MntR is a bacterial transcriptional regulator that senses manganese. The site considered here is a set of helices and a connecting loop, where hydrophobic side chains lie beside polar and charged ones.

Target sequence: MAITEAVENYLETILILSKKQPDVHAIDICSYLGYSRPTVSIILKKMKDEGLVTVDNDNHIRLTDSGLEVAERIYDRHEILSEFFEFLGVDRDTAAEDACKVEHDLSPATFRLLKEHYLKISGENKGE

The starting design, a 66-residue minibinder: SAEDEREIQALVAQIYGVFAEIAEIRAEIEAEGEETPEHRARIEARQDRLEELFQRLFPVIERALQ

This is the structural model for those sequences.
């Protein structure tokens, strides 16, 4: 079934928060994204019904294997794009904002091309 | 070289321009409440254009770094 851009952003957010703290709750997502609890609850229910997240008895939110695959894919895009924009001379905060705006716009082929070239270029510079 | 830097800037400006065009198409989809086959074709054309621009950009960057 189709994964929307909104769902991808929520899954990425859950992954990011999971790297910073042992347990993720809906309020953490609300605080991170700046959305109301009812808005977040609607999307969480959809993601749970679609098998992308679980919510345990203590209301801890976890990514399933399927949810993690999606979250890691978009997180990889964000990180590579942000680094690439910085390489081009964009300041760190603007680079991250631009990456967030455009990470969904690249085809898989174009992102792969960008990633391959950028990592080759940055690998050459590491040997300085 | 100064020539390479100008070419990079021109290509980057075009890439950002294409991103802006995609953002406009997505705003149309949001306003209409659905994504039509015509909307998808327009986005795909821009994605093809992005691929072409990146293919032109990286050789220039690699040359400029030598």
């Amino acid at each position: 079934m189709a994964i929307t851009e909104a769902v991808e952003n929520y899954l990425e957010t859950i992954l990011i928060l999971s790297k910073k703290q042992p347990d993720v709750h809906a309020i953490d997502i609300c605080s991170y994204l700046g959305y109301s609890r009812p808005t977040v609850s609607i999307i969480l229910k959809k993601m749970k019904d679609e098998g992308l997240v679980t919510v345990d008895n203590d209301n801890h939110i976890r990514l399933t294997d399927s949810g993690l695959e999606v979250a890691e894919r978009i997180y990889d895009r964000h990180e590579i794009l942000s680094e690439f924009f910085e390489f081009l001379g964009v300041d760190r905060d603007t680079a991250a904002e631009d990456a967030c705006k455009v990470e969904h716009d690249l085809s898989p082929a174009t992102f792969r091309l960008l990633k391959e070239h950028y990592l080759k270029i940055s690998g050459e510079n590491k040997g300085e | 070289s100064a020539e390479d830097e100008r070419e990079i800037q021109a290509l980057v400006a075009q890439i950002y321009g294409v991103f802006a065009e995609i953002a406009e198409i997505r705003a149309e989809i949001e306003a209409e409440g659905e994504e039509t086959p015509e909307h998808r074709a327009r986005i795909e054309a821009r994605q093809d254009r992005l691929e072409e621009l990146f293919q032109r950009l990286f050789p220039v960057i690699e040359r400029a770094l030598q």

The structures and binding effects that follow, however plausible, are computed rather than measured. Each mutant is built on and compared with the reference, meaning the best design so far. All mutations are in the binder.

## Position 62

Does E62Y favour or disfavour binding? It is predicted to favour it. On the binder's second helix, E62 hydrogen-bonds to target H117 and touches I121. Tyrosine preserves both interactions and adds packing against target H117 and K120, while binder L65 gains contact with I121. The ring probably helps by covering more surface without giving up a polar tip. E62Y enters the reference.

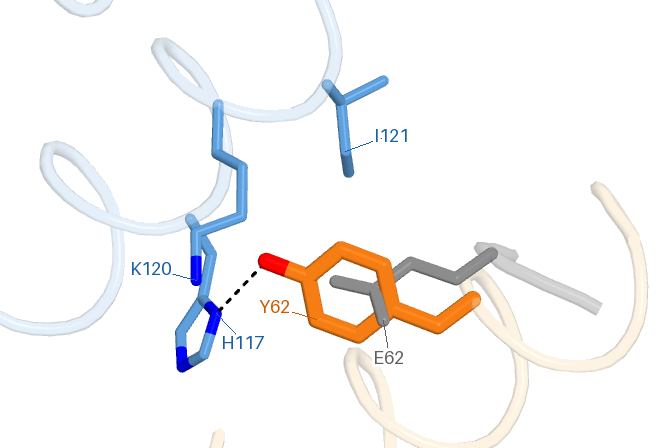
E62Y beside target H117, K120 and I121, with the old side chain gray, the new one orange and target residues blue. Throughout, dashed lines are the polar contacts of just the one model drawn; only those that persist from model to model count as bonds in the text.

## Positions 19, 22, 47 and 65

What is your call on F19I/I22L/Q47E/L65A: keep, cut or indifferent? Cut, as predicted binding worsens greatly. In the reference, F19 lies against target V102, D105 and L106, I22 touches D105, Q47 hydrogen-bonds to the D105 backbone, and L65 meets target I121. The mutant cannot be placed reliably. Losing the ring or bringing an acid near D105 could each hurt, but neither is tested alone.

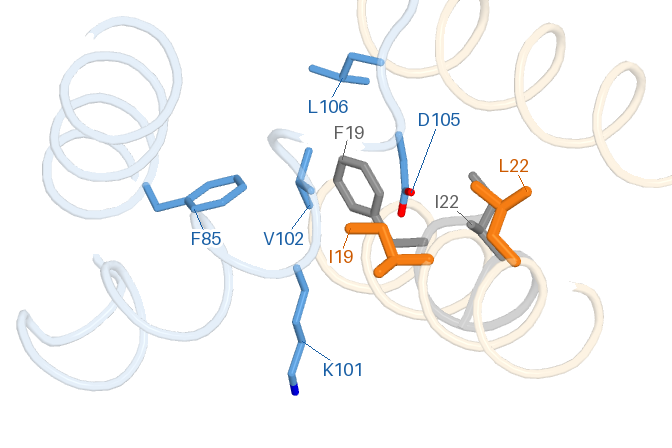
F19I and I22L near target V102, D105 and L106.

## Position 16

Can you tell whether Y16L improves or worsens binding? It worsens predicted binding sharply. Y16, on the first helix, rests against target F85 and hydrogen-bonds to D98. Leucine cannot make that bond, and no dependable complex emerges. These contacts may matter in this particular reference, which need not mean that the position always requires tyrosine.

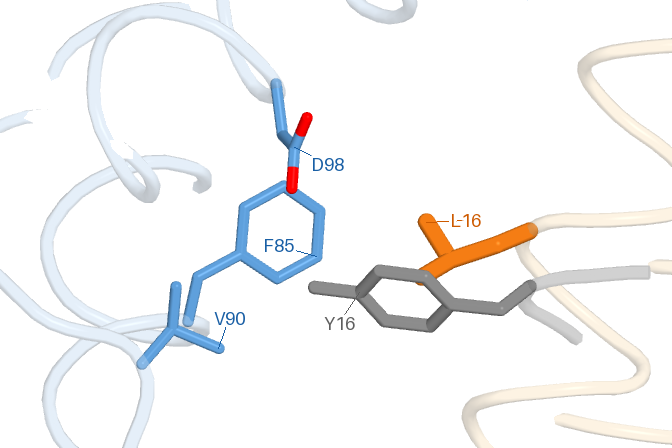
Y16L with target F85, V90 and D98.

## Position 51

Should we worry that E51H might wreck binding? No, it is expected to enhance it. E51, on the second helix, simply touches target T110. Histidine hydrogen-bonds to T110 and also reaches A109, suggesting that a compact polar ring suits these small side chains. E51H joins E62Y in the reference.

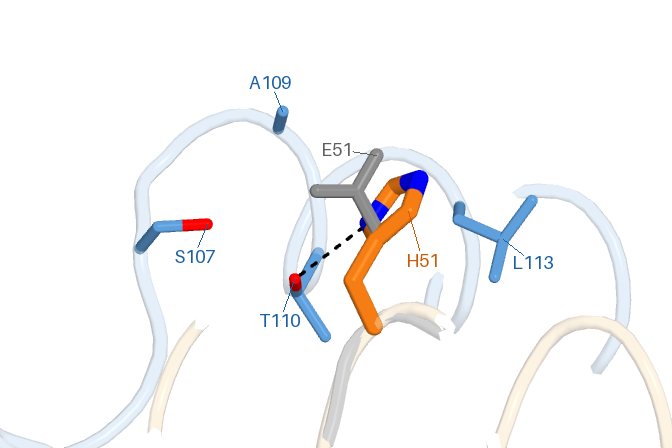
E51H with target S107, A109, T110 and L113.

## Position 57

Is binding diminished in the L57N mutant? Yes, and the predicted loss is large. L57 leans on target F84, whereas asparagine finds no lasting partner. Binder F58 also loses F84, and Y62 loses its packing with target H117 and K120. New contacts from binder I8 and I61 to target L88, and from L65 to F87, do not compensate. A polar amide seems a poor neighbour for the F84 ring.

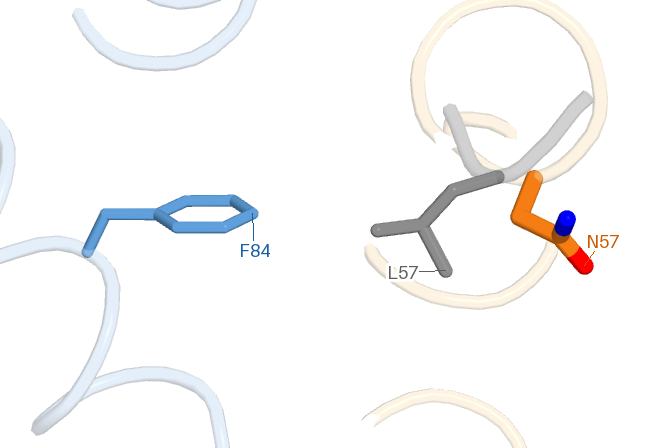
L57N beside target F84.

## Position 26

True or false: R26H costs the binder some binding? False, as computed binding stays about the same. The salt bridge from R26, on the first helix, to target D105 becomes a hydrogen bond from histidine. A polar partner appears sufficient here, even without a full charge. With no gain, the reference keeps R26.

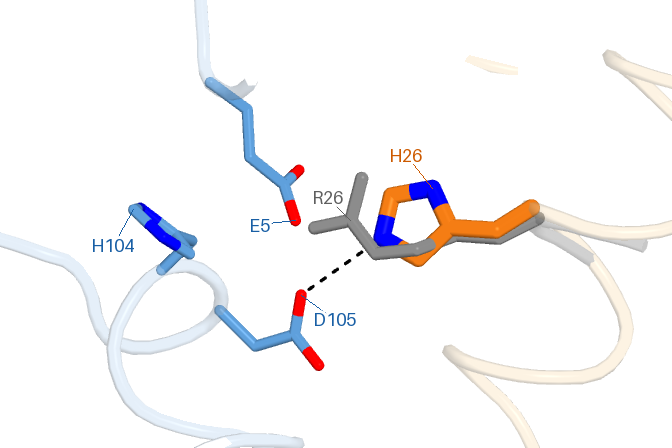
R26H with target E5, H104 and D105.

## Positions 19, 51, 61 and 62

Would you say F19Y/H51M/I61M/Y62A favours or disfavours binding? It strongly disfavours it in the prediction, leaving no trustworthy pose. The mutations remove the groups that hydrogen-bond to target T110 and H117, add a hydroxyl to the ring beside V102, and put a more flexible chain where I61 meets target F87 and I121. The damage cannot be assigned to any one of them.

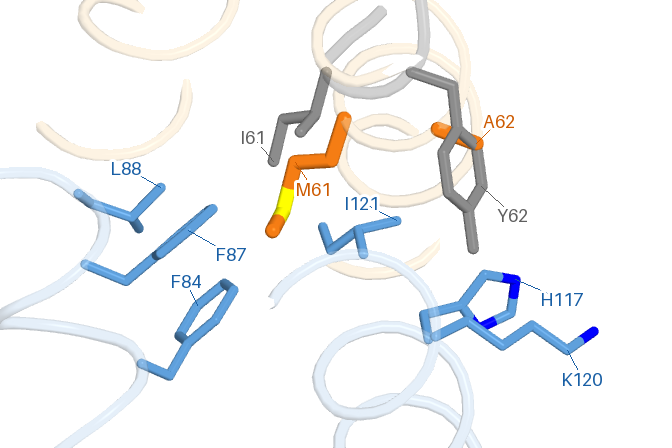
I61M and Y62A near target F87, H117, K120 and I121.

## Positions 19, 47, 54 and 58

Do we keep F19S/Q47M/F54Y/F58Y, cut it, or remain indifferent? We cut it, since modelled binding is far worse. F54 and F58 both contact target F84 and L114, where added hydroxyls may be costly to bury. Serine also removes the F19 ring, and methionine cannot reproduce the bond from Q47 to the target backbone. Without a credible pose, all these explanations stay open.

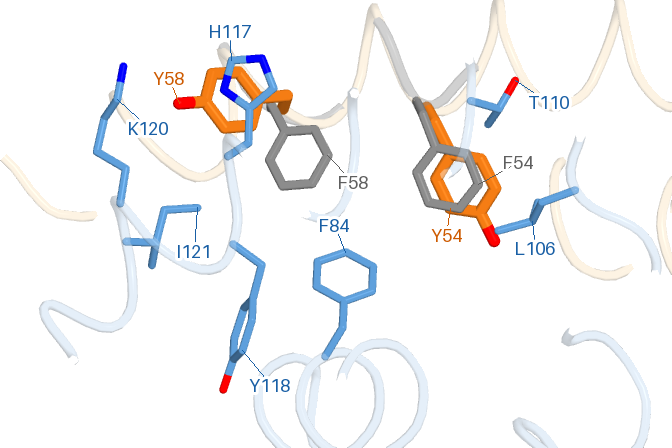
F58Y and F54Y laid onto the earlier design's pose, near target F84, T110, H117 and I121.

## Positions 16, 26, 50 and 61

Does Y16F/R26T/L50Y/I61F improve binding or worsen it? It is predicted to worsen it severely. The Y16 hydroxyl that bonds to target D98 goes, as does the salt bridge to D105. Bulky rings replace L50, which only grazes target D105, L106 and T110, and I61, which sits against F87 and I121. Lost bonds and crowding may both contribute, though the mutant's placement is too uncertain to tell.

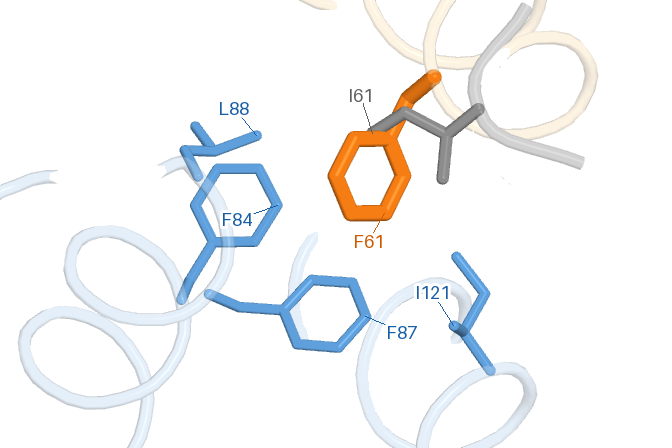
I61F with target F84, F87, L88 and I121.

## Position 65

Is there reason to fear that L65M ruins binding? No, it seems to leave predicted binding alone. Near the end of the second helix, either side chain touches target I121, so one medium-sized hydrophobic residue apparently stands in for the other. The reference retains L65.

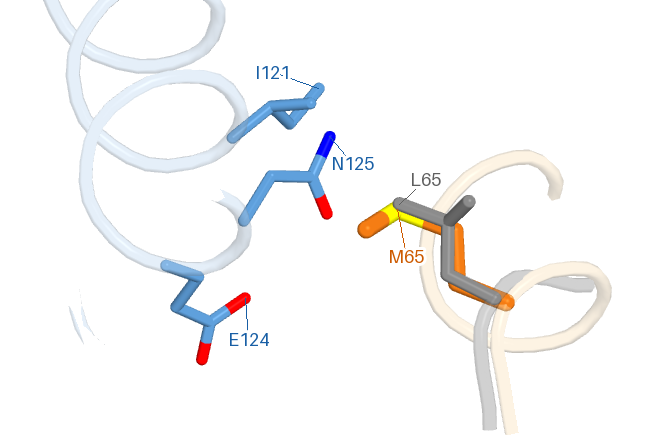
L65M with target I121, E124 and N125.

## Positions 19, 57, 58 and 62

Does F19E/L57N/F58M/Y62L diminish binding? Yes, computed binding falls steeply, and no convincing complex forms. L57N is already harmful alone. Here, in addition, an acid replaces F19 beside target D105, and the rings of F58 and Y62 no longer cover H117 and I121. These changes plausibly add to the harm, in unknown shares.

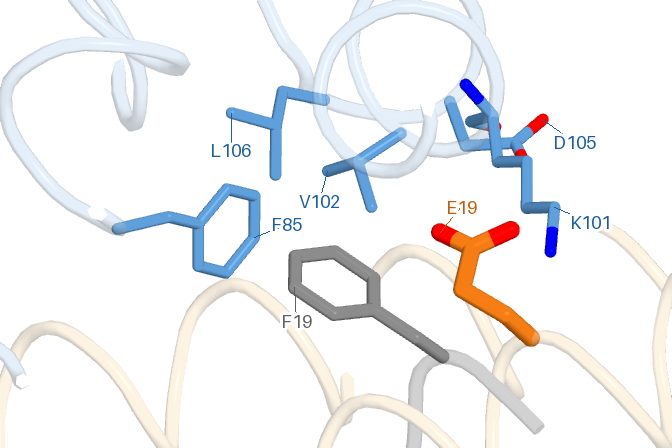
F19E near target K101, V102, D105 and L106.

## Positions 16, 19, 54 and 58

True or false: Y16K/F19R/F54L/F58T gives up some binding? True, and a great deal is predicted to go. Positive charges replace the first helix's rings against target F85, D98 and V102, while smaller residues replace the second helix's rings against F84 and L114. No reliable pose results. Any attraction to the target's aspartates presumably fails to repay the lost packing.

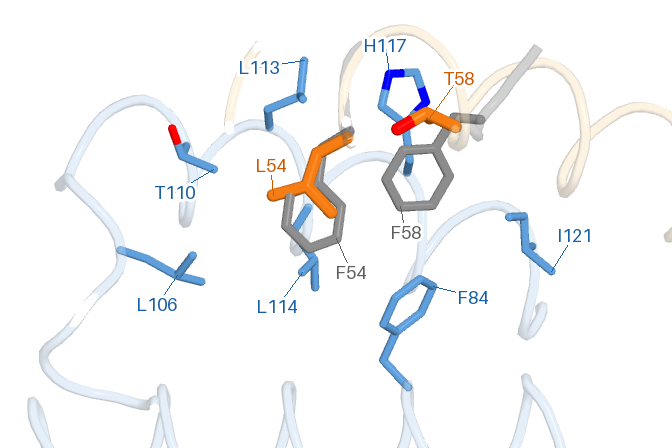
F58T and F54L laid onto the earlier design's pose, near target F84, T110, L114 and H117.

## Position 58

Is F58H favourable or unfavourable for binding? It is highly unfavourable in the model. F58 nestles among target F84, L114, H117 and I121, and with histidine the binder has no well-defined placement. This single mutation suggests that a ring is not enough: the largely hydrophobic pocket seems to need the size and nonpolar surface of phenylalanine.

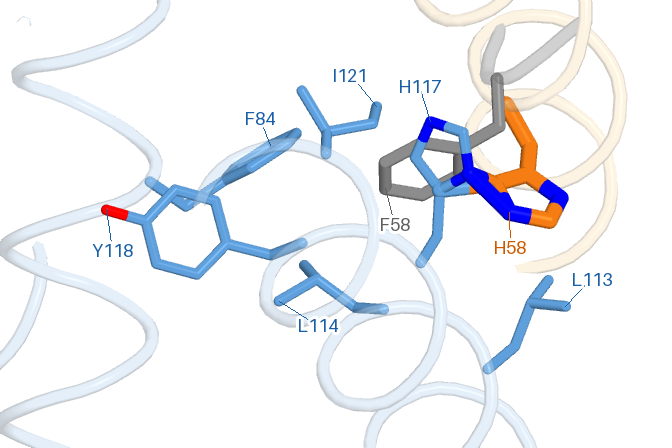
F58H among target F84, L114, H117 and I121.

## Position 55

Keep, cut or indifferent for Q55S? Indifferent, because predicted binding is essentially flat. Q55 lies against target L113, which the shorter serine only brushes. That contact appears to contribute little, and the reference keeps Q55.

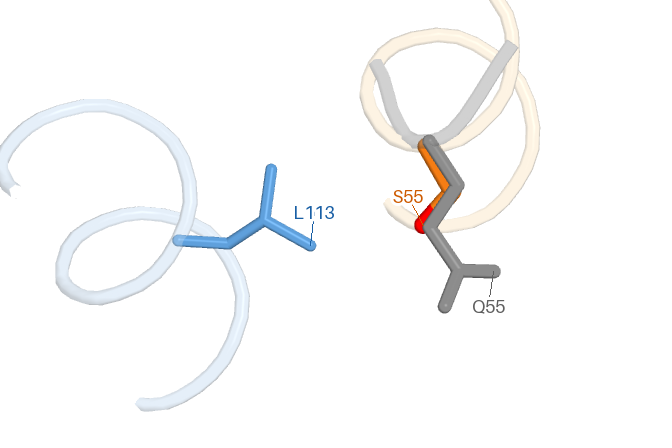
Q55S beside target L113.

## Positions 12, 19, 22 and 57

Can you say whether V12A/F19L/I22S/L57A improves or worsens binding? It worsens it greatly, according to the prediction. Every mutation shrinks a contacting side chain: V12 against target L88, F19 against V102, D105 and L106, I22 against D105, and L57 against F84. Thinner packing across both helices is a reasonable guess, but there is no secure pose in which to check it.

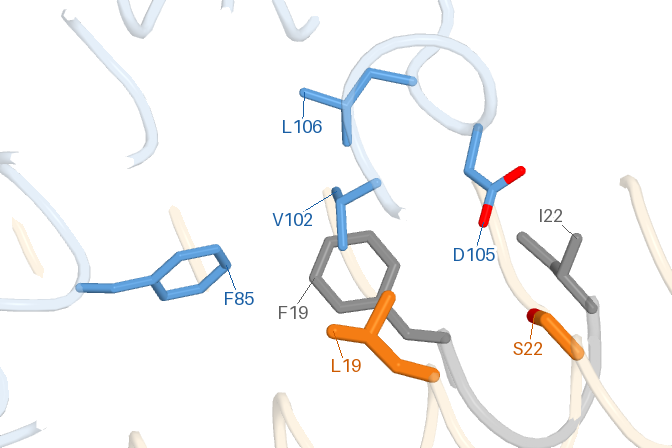
F19L and I22S with target F85, V102, D105 and L106.

## Positions 4, 16, 26 and 50

Should we be concerned that D4L/Y16L/R26H/L50A might spoil binding? No, it is predicted to strengthen it, and this mutant becomes the reference. Position 4 makes no stable target contact before or after. L16 touches target D98 but gives up the hydrogen bond and the F85 contact. H26 hydrogen-bonds to target D105 in place of the salt bridge, and A50 loses the faint contacts of leucine.

Elsewhere, binder I8 and I61 gain target L88, and L65 gains F87, while V12 loses L88, F54 loses F84 and Y62 loses K120. The binder may be settling differently, but the contacts do not clearly explain the gain. Recall that Y16L alone is very damaging in an earlier reference, and R26H alone is neutral. A mutation's effect can depend on its company, and none here can claim the credit.

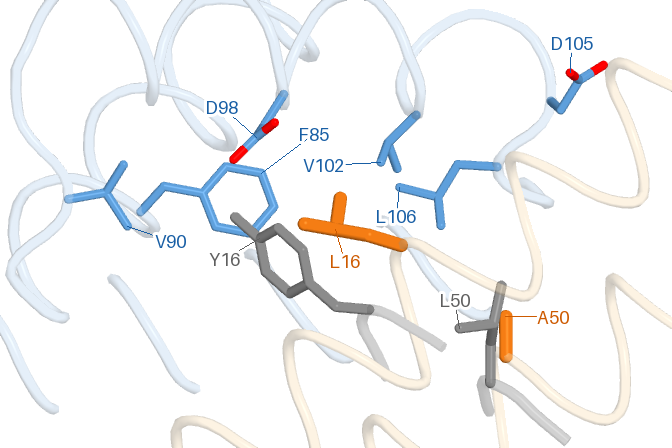
Y16L and L50A near target F85, D98, D105 and L106.

## Position 57 again

Is binding reduced by L57I? No, predicted binding is about the same. Isoleucine maintains the contact with target F84, and binder Q55 and F58 pick up target L113 without evident benefit. Set beside L57N, this suggests that hydrophobic character matters more here than exact branching. The reference keeps L57.

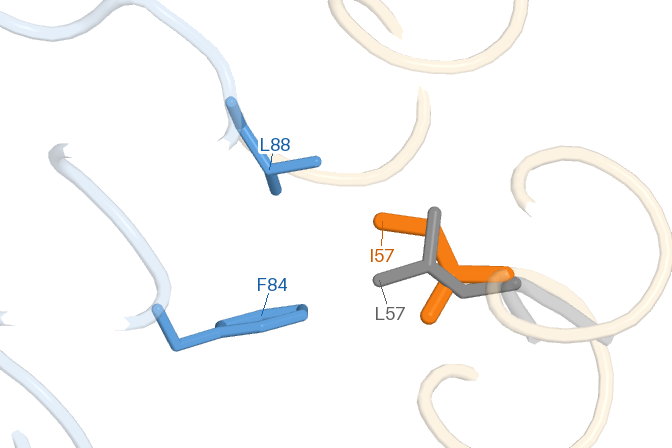
L57I with target F84 and L88.

## What the target wants

The best design overall is D4L/Y16L/R26H/L50A/E51H/E62Y, predicted to bind far better than the start, with a confidently modelled interface.

Its sequence: SAELEREIQALVAQILGVFAEIAEIHAEIEAEGEETPEHRARIEARQDRAHELFQRLFPVIYRALQ

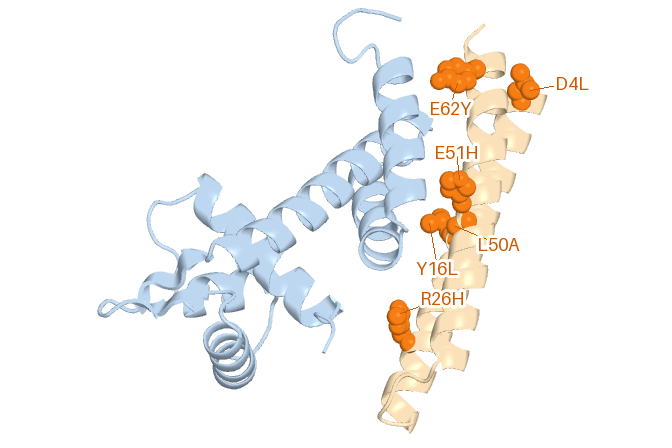
The whole final complex, with the target pale blue, the binder pale orange and side chains that differ from the start as orange spheres.

The predictions favour a hydrophobic face on the binder's second helix. The clearest evidence is for phenylalanine at 58, among target F84, L114, H117 and I121, and for leucine or isoleucine at 57, against F84. Binder F54, I61 and L65 extend that face, with methionine tolerated at 65. From the first helix, I8 and V12 meet target L88 and F85, and F19 covers V102, D105 and L106. Every mutant that replaces F19 or F54 fares badly, although neither is changed alone.

Around this core, the predictions favour rings that both pack and hydrogen-bond: histidine at 51 for target T110, and tyrosine at 62 for H117. Target D105 accepts arginine or histidine at 26, while its backbone bonds to binder Q47. Position 55 tolerates a smaller side chain, and leucine at 16 succeeds only alongside other changes. The things to avoid are polar residues at 57 or 58 and combinations that strip away several packing side chains at once.